Q: What surface does this minibinder cover on its target, dephospho-CoA kinase from Thermotoga maritima?

A: A mostly helical one, with hydrophobic patches among charged side chains and a few loops. All structures and outcomes here are computed predictions, not measurements.

Q: The target reads: MVIGVTGKIGTGKSTVCEILKNKYGAHVVNVDRIGHEVLEEVKEKLVELFGGSVLEDGKVNRKKLAGIVFESRENLKKLELLVHPLMKKRVQEIINKTSGLIVIEAALLKRMGLDQLCDHVITVVASRETILKRNREADRRLKFQEDIVPQGIVVANNSTLEDLEKKVEEVMKLVWEKRE

The 76-residue starting binder reads: SEDDRLALPQQIYYKMAELFGMELGLNFLEFLRELYLPDDEDATQSQVFEAAKNVSEDDFKDLMKKFVAFADAKEQ

Predicted structure:
């Protein structure tokens, strides 16, 4: 079974993924981490395409790479054509070789077409009031993510960790039960 | 592609977030907000992209150099 976990940064998406990992044995695939790993795997190709300044201490400097790539549409296209297929291939390979529960964690799950790999999607939400209690920067970043809208089953993270765990348990009873 | 219809700053935001991660993408939006809407701490994504929509490709190269400096400063 593949469950997508999406939601705006700051809503507690990673906390839901941790609950699924610890209580249900989920193998969590974080898509941002997959992106970072793919860049490191192809770093020699990145040097060939964009020059040695993209590396720092033998590792990809993502900010410098971004600066070079986004200076021209041609460079952006080269990077996109190299990286996006490898990210999708990596996620699919993990799904194919992993038995049991897999969780795909991504804020842009739908935009990247990764929701199509999921049997179910959970969207984690939090009220603006809850976000403001954490810090003002989190509230400001929430306004930058208005394009991330609910998909699938909505889980509200507005209370304690215990309350969130109960809501995740209710979702898992729903999606884990099979009708005979 | 569908992204070709978007204003250049918005296209860059999505590719930045998709290829490099959401944190870098959100830092780019904050950078643009500080530059184009310094007095509006509550600006939305749509308001930021509207304010930045007329950035030329030549201006954008200089903008990206400033963004790299902004991102480095934010990590400290």
């Amino acid at each position: 079974m593949v469950i997508g976990v999406t939601g705006k940064i700051g809503t507690g998406k990673s906390t839901v993924c941790e609950i699924l990992k610890n209580k249900y044995g989920a193998h969590v695939v974080n898509v941002d981490r997959i992106g970072h790993e793919v860049l490191e795997e192809v770093k020699e190709k990145l040097v060939e395409l964009f020059g040695g300044s993209v590396l720092e201490d033998g590792k990809v400097n993502r900010k410098k790479l971004a600066g070079i790539v986004f200076e021209s549409r041609e460079n952006l296209k080269k990077l996109e054509l190299l990286v996006h297929p490898l990210m999708k291939k990596r996620v699919q390979e993990i799904i194919n070789k992993t038995s049991g529960l897999i969780v795909i964690e991504a804020a842009l799950l739908k935009r990247m077409g990764l929701d199509q790999l999921c049997d179910h999607v959970i969207t984690v939400v939090a009220s603006r009031e809850t976000i403001l209690k954490r810090n003002r920067e989190a509230d400001r970043r929430l306004k930058f993510q208005e394009d991330i809208v609910p998909q699938g089953i909505v889980v509200a993270n507005n209370s304690t960790l215990e309350d969130l765990e109960k809501k995740v348990e209710e979702v898992m009873k729903l999606v884990w039960e099979k009708r005979e | 592609s569908e992204d070709d219809r978007l204003a250049l700053p918005q296209q860059i935001y999505y590719k930045m977030a998709e290829l490099f991660g959401m944190e870098l993408g959100l830092n780019f939006l904050e950078f643009l907000r500080e530059l184009y809407l310094p007095d509006d701490e509550d600006a939305t994504q749509s308001q930021v992209f509207e304010a930045a929509k007329n950035v030329s490709e030549d201006d954008f190269k200089d903008l990206m150099k400033k963004f790299v400096a902004f991102a480095d400063a934010k990590e400290q």

Call the best design so far the parent. How should a mutant swapping the binder's Glu30 to Asp rank against it?

A: Level, by prediction. The shorter acid trades a salt bridge with the target's Arg140 for one with Arg141 and still touches Phe144, which may make it an even exchange.

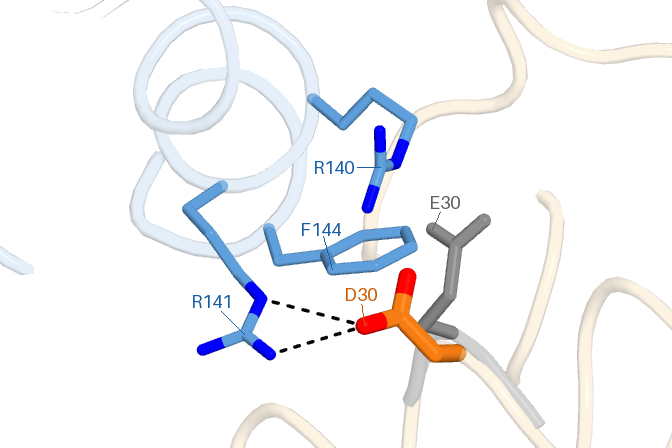
Glu30 to Asp, with the old side chain gray, the new one orange, and target Arg140, Arg141 and Phe144 blue. Each close-up shows one of several predicted models, with close polar atoms joined by dashes; only those that persist from model to model count as bonds in the text.

Q: After Leu8 to Trp, does the binder hold on more or less avidly?

A: Slightly more avidly, the prediction says. In the first helix, leucine only grazes the target's Arg73, whereas tryptophan lies against Ser72, Arg73 and Leu76. Its broad ring probably buries more surface. This mutant becomes the parent.

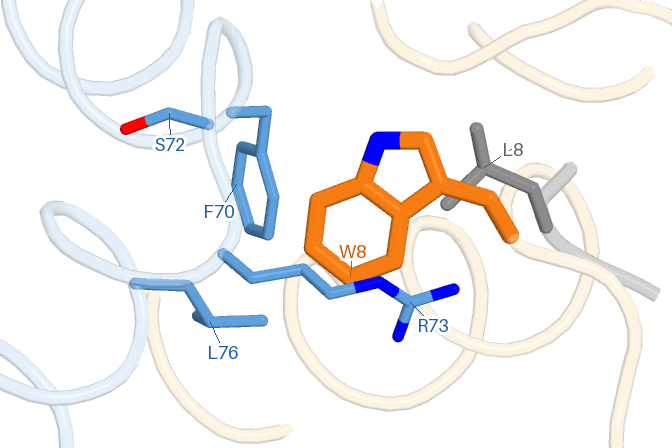
Leu8 to Trp, with target Phe70, Ser72, Arg73 and Leu76.

Q: Say we swap Asn27 to Ala. Gain, loss or no real change?

A: No real change is predicted. The binder's second helix gives up a hydrogen bond to the target's Arg141, so that bond seems dispensable.

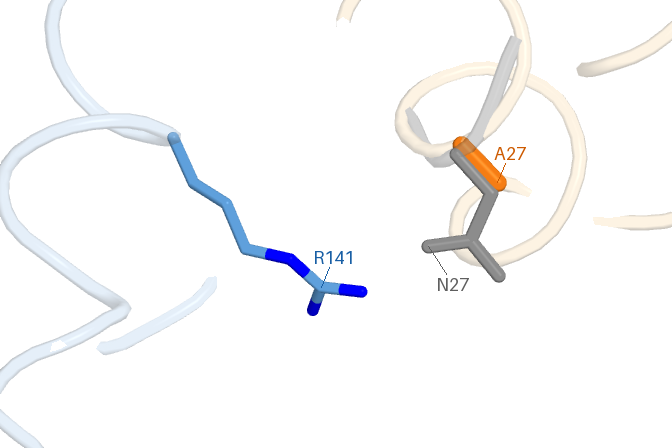
Asn27 to Ala, with target Arg141.

Q: I'm worried Glu23 to Trp might wreck binding. Should I be?

A: No, predicted binding holds steady. This second-helix position loses its salt bridge to the target's Arg141, but the ring rests on Ile9, Glu137, Ala138 and Arg141, perhaps compensating.

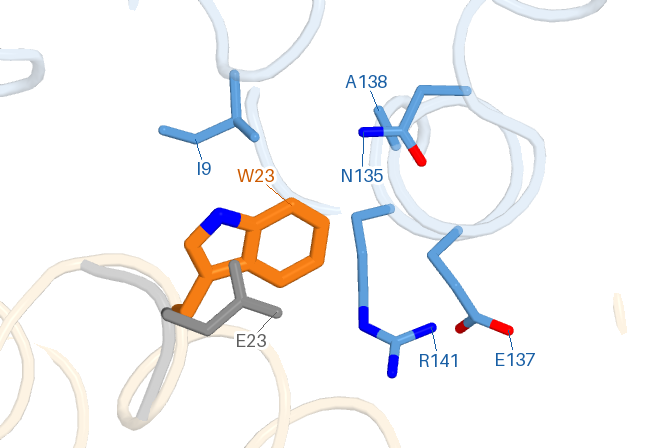
Glu23 to Trp, with target Ile9, Glu137, Ala138 and Arg141.

Q: Where does Gly21 to Lys rank?

A: Below the parent in predicted binding. This loop glycine scarcely meets the target's Asp32. Lysine presses against it but brings a positive charge near the target's Arg62. The binder's Met22 also loses its backbone hydrogen bond to Asp32, and its Leu19 leaves target Val83 and His84. Repulsion and crowding are plausible causes, and glycine stays.

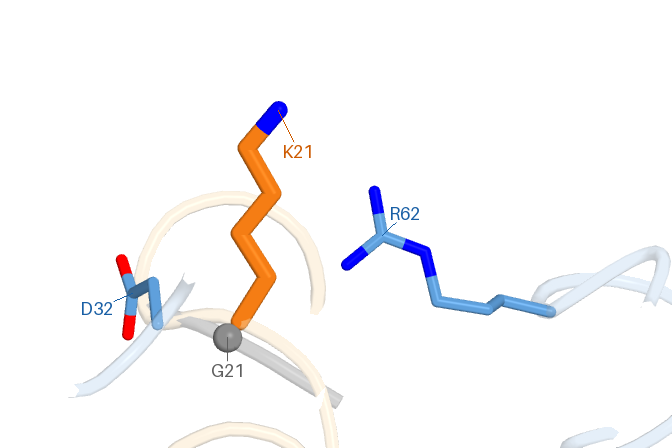
Gly21 to Lys, with target Asp32 and Arg62.

Q: Is binding more or less avid after Phe60 to Ala?

A: More avid, by prediction. In the fourth helix, phenylalanine only brushes the target's Phe70 and Glu71, while alanine sits against Glu71. The binder's Trp8 now reaches target Phe70, and its Leu19 reaches target Leu79. Removing bulk may let the binder settle better. The new parent carries Trp8 and Ala60.

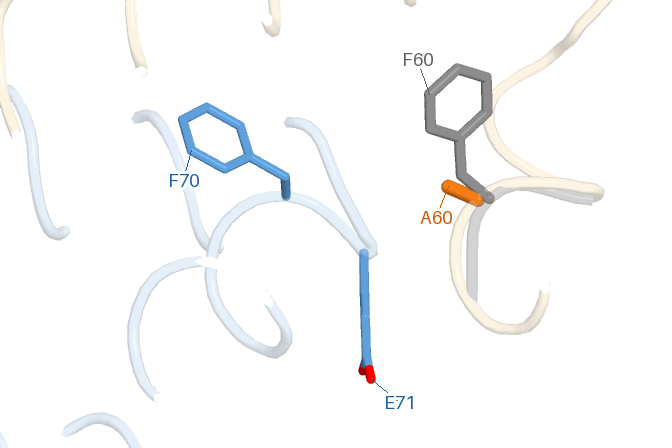
Phe60 to Ala, with target Phe70 and Glu71.

Q: Suppose we swap Met22 to Glu. Gain, loss or neither?

A: Neither, as modelled. In the second helix, methionine touches the target's Ile9, Ala107, Leu108 and Gln145. Glutamate forms a salt bridge with target Lys13 and a hydrogen bond to Gln145, possibly offsetting reduced packing and the like charge of target Asp32.

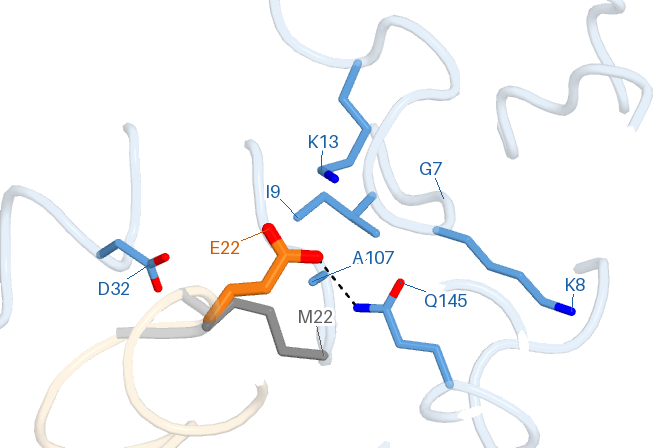
Met22 to Glu, with target Ile9, Lys13, Asp32, Ala107 and Gln145.

Q: Should I fear for binding with Gln45 to Asn?

A: No, it is expected to stay much the same. In the third helix, the shorter amide keeps hydrogen bonds to the target's Lys143, Phe144 and Asp147. It and neighbouring Ser46 let go of target Glu146, apparently at little cost.

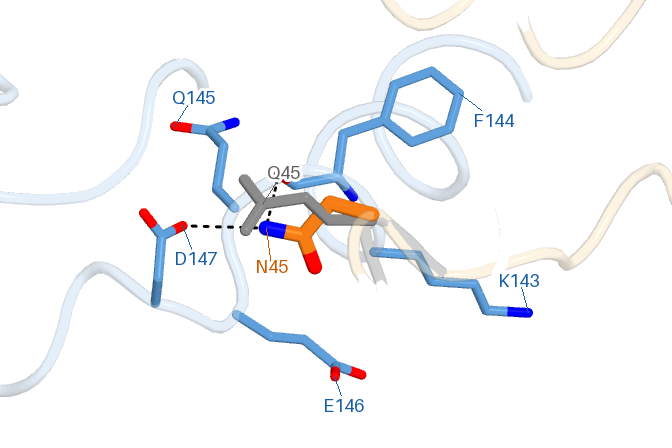
Gln45 to Asn, with target Lys143, Phe144, Glu146 and Asp147.

Q: How does Lys61 to Arg together with Ala71 to Leu rank?

A: Level with the parent, as computed. Both lie in the fourth helix. Arginine adds a salt bridge to the target's Glu71, which lysine already touches, and leucine meets target Lys63 as alanine does. Packing is gained and lost elsewhere, and the pair is not kept.

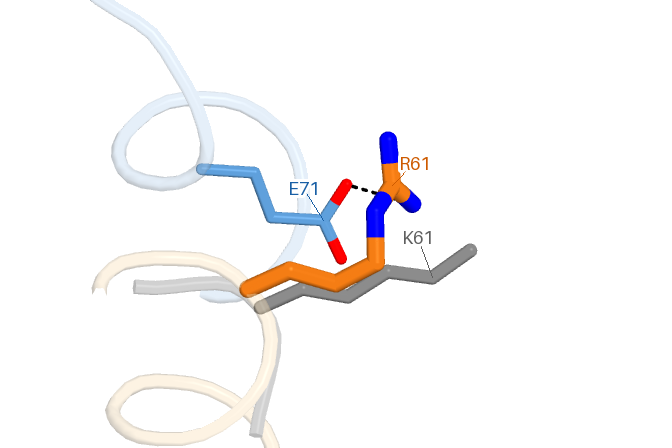
Lys61 to Arg, with target Glu71.

Q: Does Glu18 to Trp make binding more or less avid?

A: Neither, the prediction suggests. This first-helix position exchanges a salt bridge with the target's Arg111 for a hydrogen bond to His84 and contact with Leu114, still touching Met112. The changes may cancel.

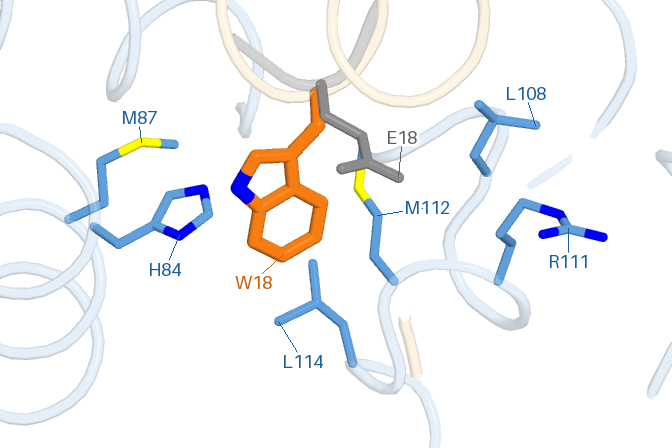
Glu18 to Trp, with target His84, Arg111, Met112 and Leu114.

Q: Say we swap Phe20 to Met. Gain or loss?

A: No real change is expected. At the end of the first helix, phenylalanine nestles among the target's Leu39, Arg62, Leu65, Ala66, Phe70 and Leu79. Methionine loses Leu39 and Leu79 but adds Val69, so a flexible hydrophobic chain seems an adequate substitute.

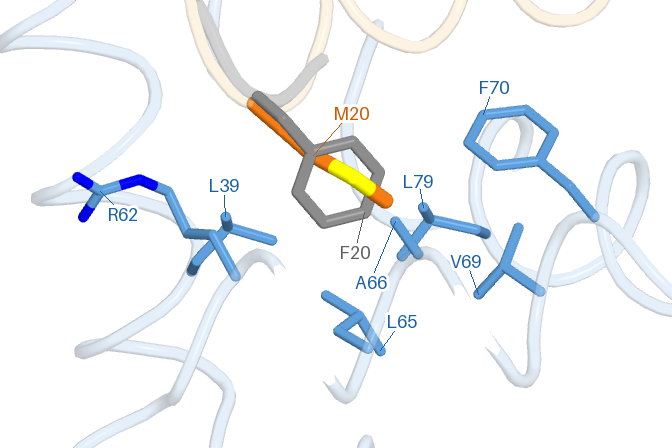
Phe20 to Met, with target Leu39, Leu65, Val69, Phe70 and Leu79.

Q: Should Trp8 to Leu plus Phe20 to Ile worry me?

A: No, modelled binding is about the same. Leucine keeps only the target's Arg73 from tryptophan's contacts, while isoleucine keeps all of phenylalanine's except target Leu39. The contacts don't explain why giving up tryptophan shows no cost.

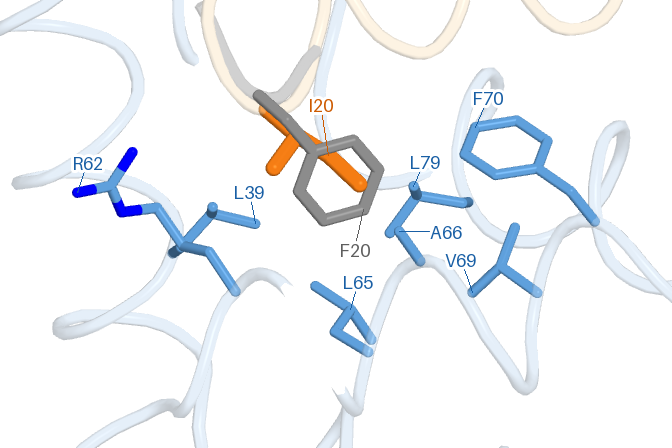
Phe20 to Ile, with target Leu39, Arg62, Leu65, Phe70 and Leu79.

Q: And where does Trp8 to Leu plus Phe20 to Val rank?

A: Level with the parent, by prediction. Leucine again touches just the target's Arg73, and the small valine rests only against Arg62 and Phe70, its backbone hydrogen-bonding to target His36 and now Arg62. The pocket apparently tolerates less filling. The parent retains Trp8 and Phe20.

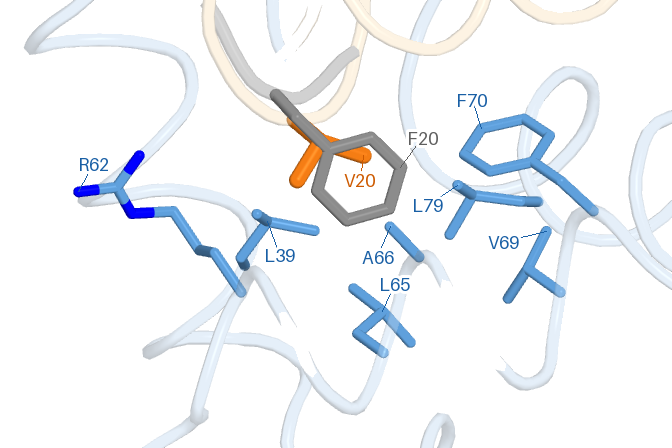
Phe20 to Val, with target Arg62, Leu65, Ala66 and Phe70.

Q: After Tyr14 to Arg, is binding more or less avid?

A: Neither, as computed. This first-helix position loses its hydrogen bond to the target's Asp147 and puts a like charge beside Arg111. The binder's Tyr13 takes up bonding to Asp147, which may cushion the change.

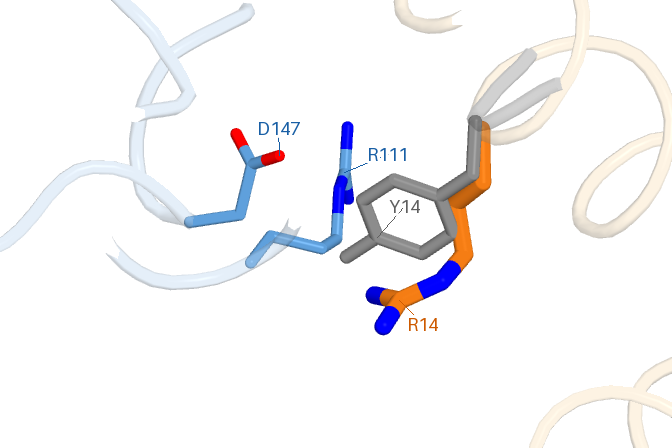
Tyr14 to Arg, with target Arg111 and Asp147.

Q: Suppose we combine Leu19 to Phe with Ala71 to Leu. Gain, loss or no real change?

A: A slight predicted gain, and both are kept. In the first helix, Leu19 touches the target's Leu79, Val83 and His84, and the larger ring adds Glu80 and Met87. The binder's Leu71 stays on target Lys63, now joined by binder Val68. Fuller coverage of a largely hydrophobic patch may help, but neither swap appears alone, so the credit is shared.

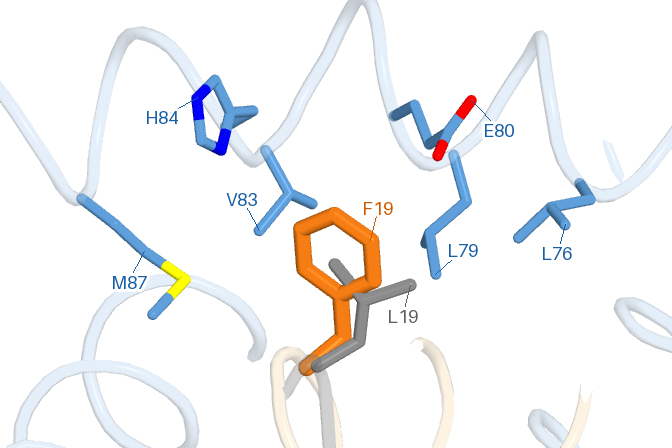
Leu19 to Phe, with target Leu79, Glu80, Val83, His84 and Met87.

Q: Which design is best overall?

A: The one with Trp8, Phe19, Ala60 and Leu71, predicted to bind far better than the start, with a confidently modelled interface: SEDDRLAWPQQIYYKMAEFFGMELGLNFLEFLRELYLPDDEDATQSQVFEAAKNVSEDDAKDLMKKFVAFLDAKEQ

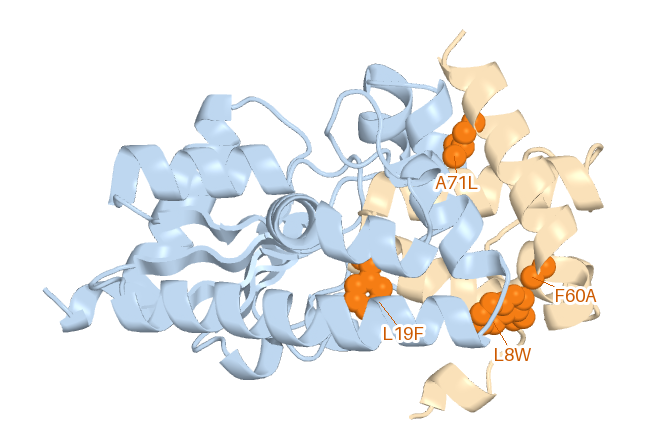
The final complex, with the target pale blue, the binder pale orange and side chains that differ from the start as orange spheres.

Q: So what does this target want from a binder?

A: The predictions favor hydrophobic cover from the binder's first helix: a broad ring at 8 near target Phe70 and Leu76, and phenylalanine at 19 over target Val83 and His84, accompanied by leucine at 71 in the fourth helix. Binder position 20 accepts nonpolar side chains of several sizes, while 60 does better small.

Toward the target's Arg140 to Asp147 stretch, the modelled interface uses binder acids at 23 and 30 and an amide at 45, though the swaps there change little. The binder's Ile12 and Met16 also cover target Phe70, and its Lys15 pairs with target Glu80, but these are untested. The predictions argue against replacing binder Gly21 with lysine or restoring the bulky ring at 60, and against assuming that an extra salt bridge means tighter binding.